Student: The target is an anti-sigma factor antagonist from Actinoplanes: MSFLHEYEGRYPQDDLAPLVMAVRDVDAVVALAGEIDMDNAAQVRQFLDGVLQREQPRNLVIDMGEVTFLGSAGIHALLHCHTNADRLGSRLEIQHIRPQIQQVLEICGVTDMFHVSV

The starting minibinder is: RRRRRRRNYSREDIREAVKGFVDDARVLGRYNPRVGRVLVRRLERILRDFDVEYSFDFDSDEGFELDFPSDDPAVRAEFMRRLRAALDIQLLQ

The two are predicted to dock like this:
């Protein structure tokens, strides 16, 4: 049985698309959606760290198919996740990345360290 | 389209945002030095434009001090908007 755990930020003053994070199955699949920037990158990092620590999965899969923007802070959060996954012996894979997001990773020179699949 | 942003940024909020920017530039610069240099130049431009007094080393976070001169919420919000825009990698090209 698979469960999705979603997180949405509070909305008193910011109308940007909400961040969604969810765990989908026993192999630790996390779905991210929306825009990842300096305002929420720490929450993404903390969520992914928590999944790695609690689940200690063999594979952590990050589905980014609904991620529409990834800024420098978001890339930093993913790099942090890669480092922690390596330390814990987990394999990190990013799936369904949109072409614009892939271009951002290529500009930063980090595409190869993420096992990116369509 | 819109995620609501905070309008009353404290001096600590600004300090943490700048520190986060520096950390991002440092980390990304390890993988692509050009990206790191551009981010640092953008930050320095923003700091000058807002008359921010600062003492920190972009190669280290030891001794990080920052004095943001304005208490005006609109000035602080514009500063934060500039930081956010400067971190957009697609705008590097």
């Amino acid at each position: 049985m698979s469960f999705l755990h979603e997180y949405e930020g509070r909305y008193p003053q910011d109308d940007l698309a909400p961040l969604v994070m969810a765990v989908r199955d026993v192999d630790a699949v996390v779905a991210l959606a929306g825009e990842i920037d300096m305002d929420n990158a720490a929450q993404v990092r903390q969520f992914l760290d928590g999944v790695l620590q609690r689940e200690q999965p063999r594979n952590l899969v990050i589905d980014m198919g609904e991620v529409t923007f990834l800024g420098s802070a978001g890339i930093h959060a993913l790099l942090h996740c890669h480092t922690n996954a390596d330390r814990l012996g987990s394999r990190l894979e990013i799936q369904h990345i949109r072409p614009q997001i892939q271009q951002v990773l290529e500009i930063c020179g980090v595409t190869d360290m993420f096992h990116v699949s369509v | 389209r819109r995620r609501r942003r905070r309008r009353n940024y404290s001096r600590e909020d600004i300090r943490e945002a700048v520190k986060g920017f520096v950390d991002d530039a440092r980390v990304l610069g390890r993988y692509n030095p050009r990206v790191g240099r551009v981010l640092v130049r953008r930050l320095e431009r923003i700091l000058r434009d807002f008359d921010v007094e600062y003492s920190f080393d972009f190669d280290s976070d030891e001794g990080f001090e920052l004095d943001f001169p304005s208490d005006d919420p609109a000035v602080r919000a514009e500063f934060m908007r500039r930081l956010r825009a400067a971190l957009d990698i697609q705008l590097l090209q």

Tutor: Every structure and outcome here is a prediction from modeled complexes, with nothing measured.

Student: What do p.Arg2Glu and p.Arg7Gln do to the binder?

Tutor: Predicted binding is essentially unchanged. Binder Arg2 only grazes target Asp15, and neither Arg7 nor the replacements hold a steady contact, so there is probably little to lose. The starting design remains the template, the best so far, on which each mutant is built.

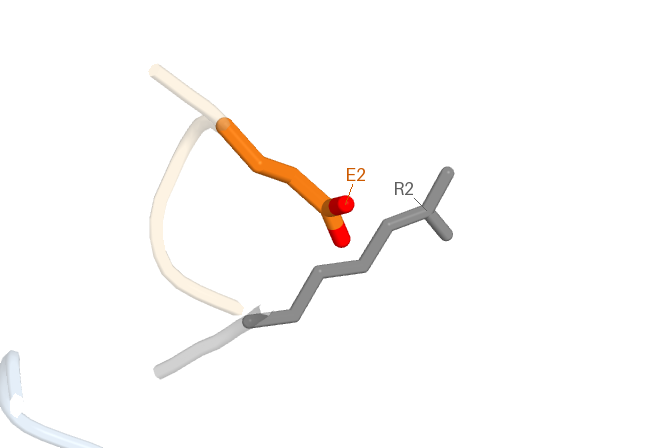
The p.Arg2Glu site, old binder overlaid on the new pose, with the old side chain gray, the new orange, and no target residue (otherwise blue) near enough to draw. Dashes in these pictures mark polar contacts in a single prediction; some don't hold up in repeat predictions, and the text doesn't count them.

Student: What about p.Leu28Ile with p.Tyr31Leu?

Tutor: Predicted binding is sharply reduced. In the binder's first helix, Leu28 rests against target Ser72 and Cys108, while Tyr31 covers the hydrophobic Leu79, Val110 and Met113. The mutant has no reliable placement on the target, and this pair alone cannot show which edit is responsible.

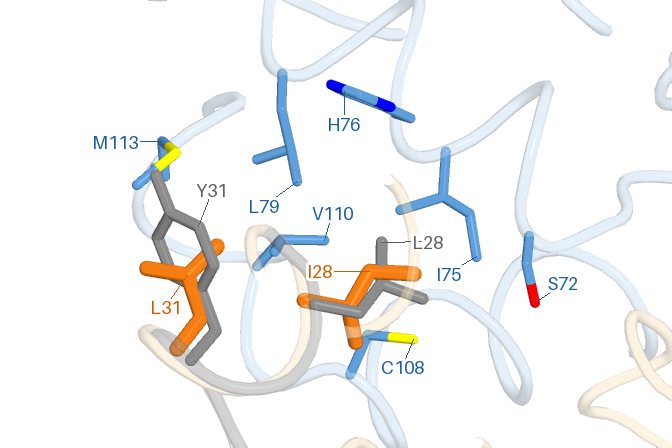
Edits p.Leu28Ile and p.Tyr31Leu beside target Ser72, His76, Leu79, Cys108, Val110 and Met113.

Student: And p.Ile89Val with p.Leu92Ile?

Tutor: Predicted binding is improved, and this becomes the template. In the binder's tail, Ile89 touches target Ser72, Val104, Ile107 and Cys108; the smaller valine keeps Val104 and Cys108. Ile92 brushes target Ile107, where leucine had no steady contact. The tail may fit this hydrophobic surface more comfortably, but the contacts give no clear explanation, and neither edit can be credited alone.

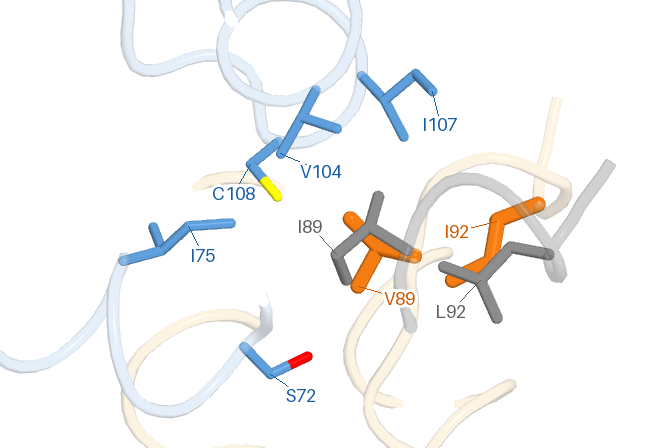
Edits p.Ile89Val and p.Leu92Ile near target Ser72, Val104, Ile107 and Cys108.

Student: How does p.Asp24Leu fare?

Tutor: It greatly reduces predicted binding, leaving the pose uncertain. Asp24, in the binder's first helix, lies against target Ser72 and Ala73 and hydrogen-bonds to His76. Leucine's side chain cannot make that bond, which suggests this spot needs a polar partner.

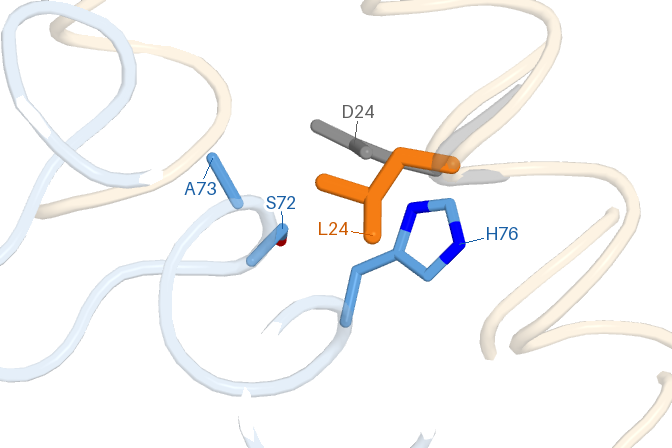
Edit p.Asp24Leu, overlaid on the earlier pose, with target Ser72, Ala73 and His76.

Student: What happens with p.Asp24Gln?

Tutor: Predicted binding is reduced. Glutamine hydrogen-bonds to target Ser72 and the Ala73 backbone, but merely touches His76, which bonds to binder Asp23 instead. Binder Leu28 also loses target Cys108. Polarity alone seems insufficient: aspartate's short reach or its charge may matter, so it stays.

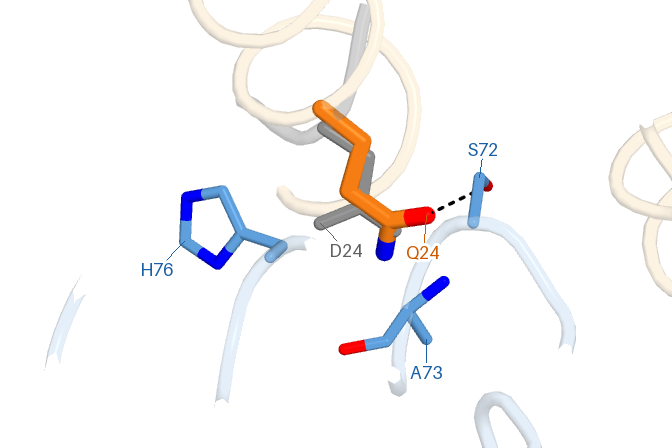
Edit p.Asp24Gln among target Ser72, Ala73 and His76.

Student: What does p.Arg3Ser do?

Tutor: Predicted binding stays about the same, so the template stands. Binder Arg3 forms a salt bridge with target Asp37 and touches Asn40, whereas serine holds no steady contact. Salt bridges from a flexible end are often worth little, which could apply here.

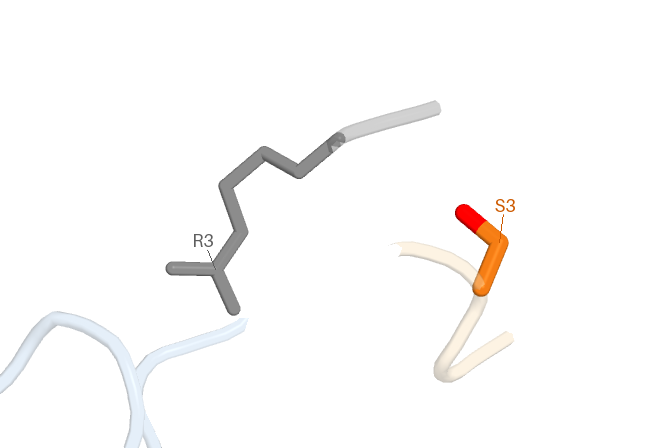
The p.Arg3Ser site, old binder overlaid on the new pose, with no target residue in range.

Student: And p.Tyr31Leu on its own?

Tutor: Predicted binding is strongly reduced, with no dependable pose. Leucine is hydrophobic too, but probably cannot span target Leu79, Val110 and Met113 as the tyrosine ring does. This edit could therefore account for the earlier loss when paired with p.Leu28Ile.

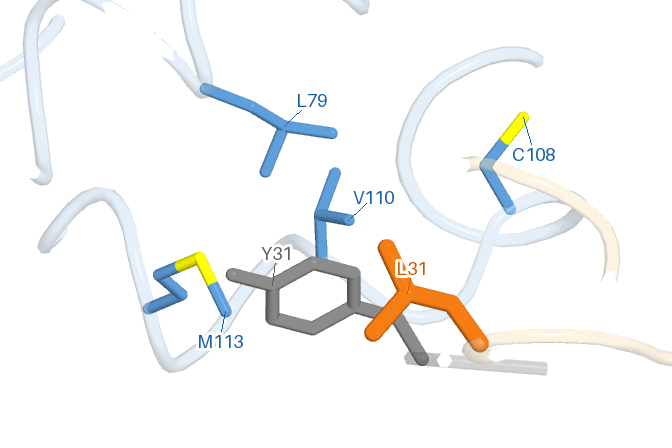
Edit p.Tyr31Leu facing target Leu79, Cys108, Val110 and Met113.

Student: How about p.Asp23Glu?

Tutor: Predicted binding is practically unchanged, and the edit is not kept. Either acid at this position in the binder's first helix only skims target His76. Unlike its neighbor at 24, it seems peripheral enough to tolerate extra length.

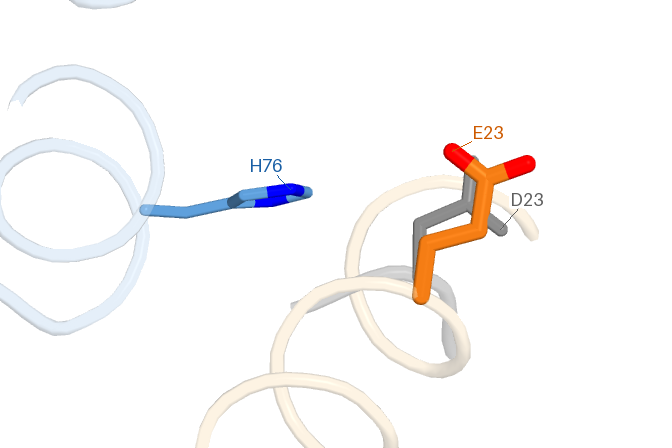
Edit p.Asp23Glu next to target His76.

Student: What comes of p.Val27Phe?

Tutor: A large reduction in predicted binding. Val27, roughly a helical turn from binder Asp24, sits against target His76. With phenylalanine the binder finds no convincing placement, possibly because the ring is too bulky for the space.

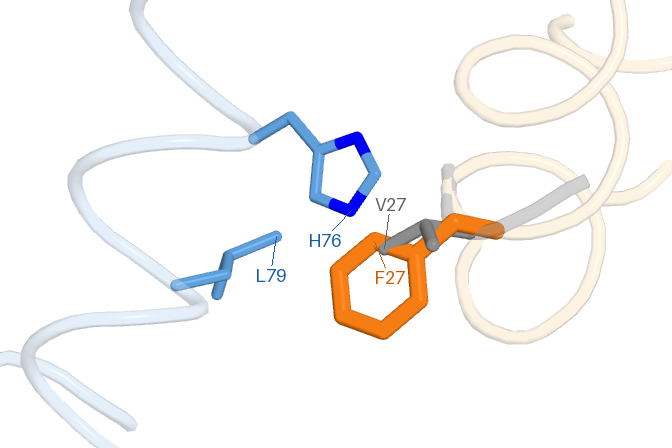
Edit p.Val27Phe near target His76 and Leu79.

Student: And p.Val27Asn with p.Gln93Tyr?

Tutor: Predicted binding is heavily reduced, and the pose is unresolved. Asparagine puts a polar group where valine meets target His76, while tyrosine replaces the binder's terminal glutamine, which touches target Ile107. Losing valine's nonpolar surface is a plausible cause, but the effects cannot be separated.

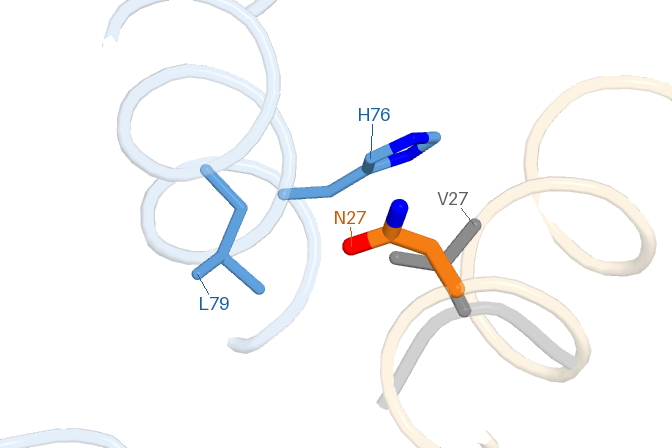
Edit p.Val27Asn beside target His76 and Leu79.

Student: What about p.Val27Asp with p.Asp88Met?

Tutor: This pair also leaves predicted binding far lower, without a trustworthy pose. Binder Val27 against target His76 becomes charged, and binder Asp88, a loop residue against target Phe69, loses its charge. Either might contribute, though all the mutants at 27 fit a need for a small nonpolar side chain.

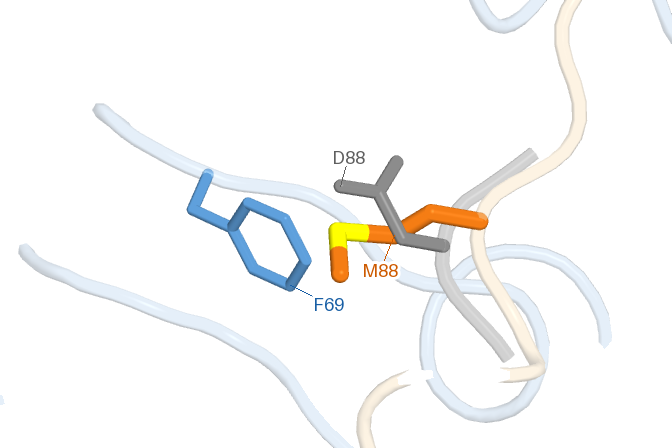
Edit p.Asp88Met, overlaid on the earlier pose, with target Phe69.

Student: Does p.Arg1Lys make a difference?

Tutor: Predicted binding is effectively unchanged. Both residues are positive, and neither contacts the target steadily. Binder Arg5 loses salt bridges to target Asp37 and Asp39 at no apparent cost, again suggesting a loosely held end. Arg1 stays.

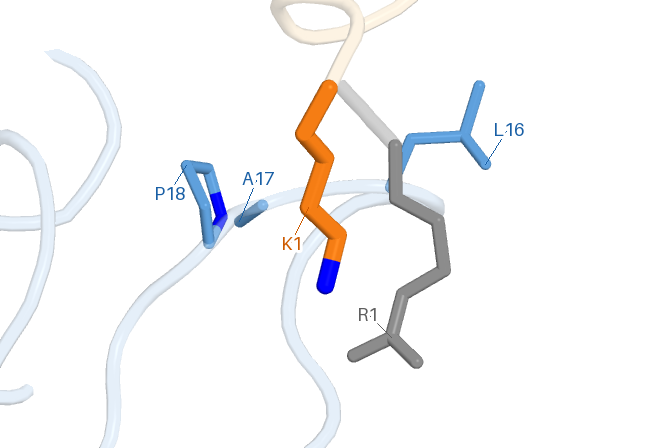
Edit p.Arg1Lys near target Leu16, Ala17 and Pro18.

Student: What is the result of p.Leu87Tyr?

Tutor: Predicted binding is markedly reduced. Leu87 ends the binder's third helix, touching target Met38 and Ser72, with a backbone-to-backbone hydrogen bond to Ser72. Tyrosine keeps these and reaches Ala73, but another hydrogen bond to Ser72 disappears, as does binder Asp24's contact with it. The ring may crowd this area, though the contacts hardly explain so large a loss.

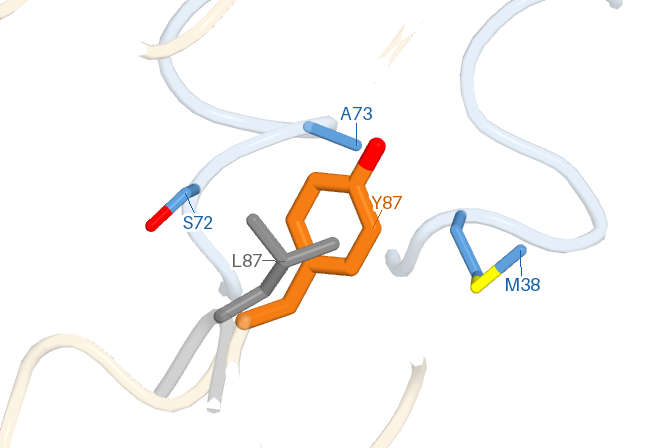
Edit p.Leu87Tyr with target Met38, Ser72 and Ala73.

Student: And p.Leu87Gly?

Tutor: It improves predicted binding and joins the template. Glycine gives up leucine's packing and keeps only the backbone-to-backbone bond with target Ser72. Meanwhile binder Leu39 reaches Ser72, and binder Leu83 reaches target Met38. Removing bulk may let those helices settle closer. Glycine also lacks the other Ser72 bond, so its loss is unlikely to explain the tyrosine result.

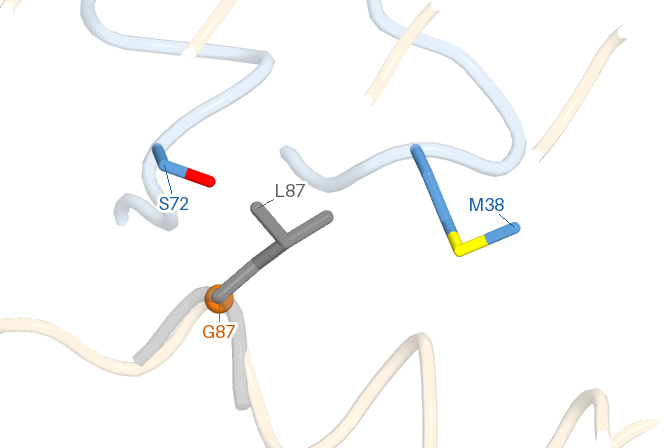
Edit p.Leu87Gly beside target Met38 and Ser72.

Student: How do p.Gly87Thr and p.Gln90Arg fare together?

Tutor: Predicted binding is about level, so neither is kept. Threonine preserves the backbone bond to target Ser72, although binder Leu39 and Met80 lose touch with target Ser72 and Met38, respectively. In the binder's tail, position 90 trades a hydrogen bond with target Gln103 for contact with Val104. A modest side chain seems acceptable at 87, unless the edits offset each other.

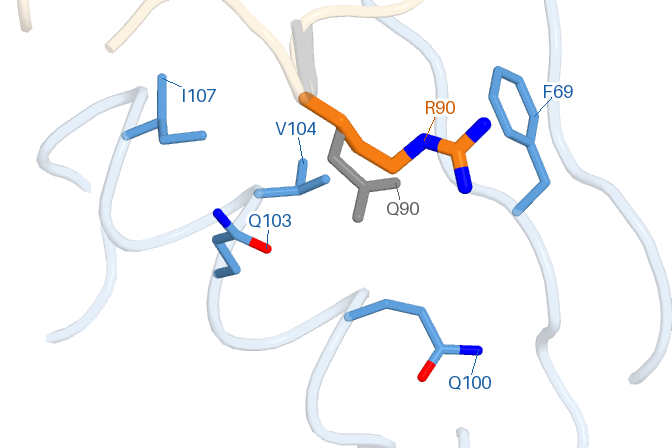
Edit p.Gln90Arg near target Phe69, Gln100, Gln103, Val104 and Ile107.

Student: What about p.Arg2His?

Tutor: Predicted binding hardly changes, and arginine stays. In this template, binder Arg2 touches target Leu16 and forms a salt bridge with Glu35. Histidine keeps neither, so those contacts appear dispensable.

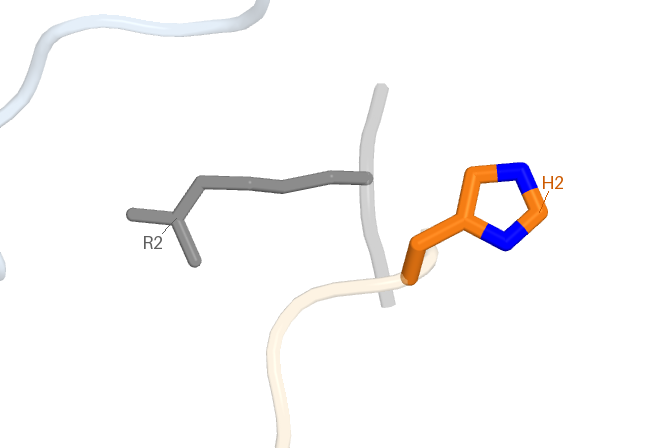
The p.Arg2His site, old binder overlaid on the new pose, with no target residue close enough to show.

Student: And p.Arg2Lys with p.Leu28Val?

Tutor: Predicted binding is again roughly unchanged, so the template holds. Lysine makes no steady contact in place of binder Arg2's. Valine at 28 lets go of target Ser72 and His76 but retains Ile75 and Cys108, suggesting that the hydrophobic part of that contact matters most.

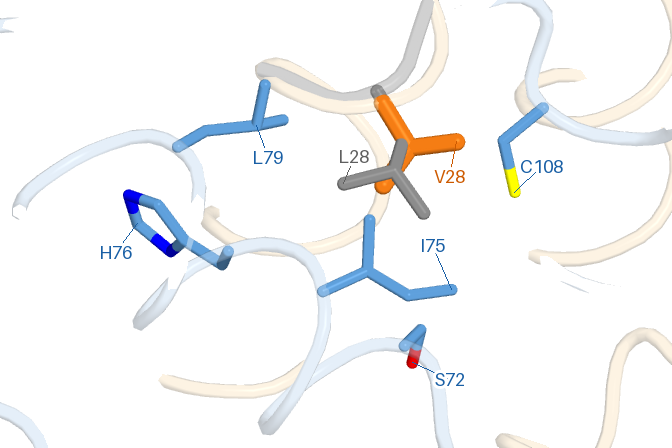
Edit p.Leu28Val with target Ser72, Ile75, His76, Leu79 and Cys108.

Student: Which design comes out best overall?

Tutor: The one carrying p.Leu87Gly, p.Ile89Val and p.Leu92Ile. Its predicted binding is greatly improved over the start, and its interface is confidently modeled: RRRRRRRNYSREDIREAVKGFVDDARVLGRYNPRVGRVLVRRLERILRDFDVEYSFDFDSDEGFELDFPSDDPAVRAEFMRRLRAAGDVQLIQ

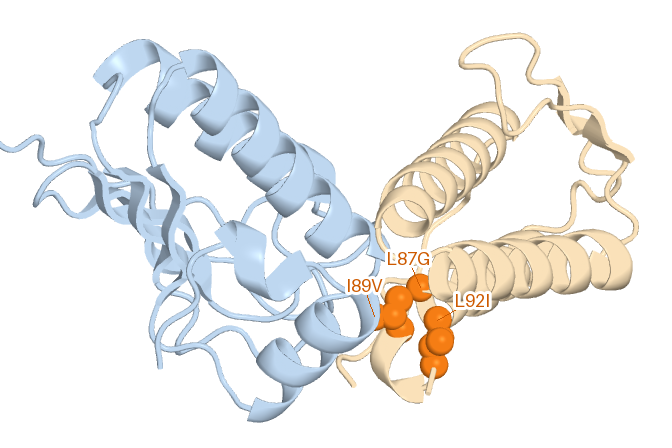
The final complex, target pale blue and binder pale orange, with side chains that differ from the start as orange spheres.

Student: So what does this target want from a binder?

Tutor: The predictions favor a first helix with aspartate at 24 bonding to target His76, a small nonpolar valine at 27, and tyrosine at 31 covering target Leu79, Val110 and Met113. Leucine or valine suits 28, against target Ile75 and Cys108.

At binder position 87, they favor little or no side chain, with the backbone bonded to target Ser72. In the tail, Val89 and Ile92 are favored as a pair, with Val89 ending up against target Ser72 and Ile75.

They argue against replacing Asp24 with leucine or glutamine, trading Tyr31 for leucine, placing aromatic rings at 27 or 87, and probably making 27 polar. The binder's N-terminal arginines form shifting salt bridges, and editing them does little to predicted binding.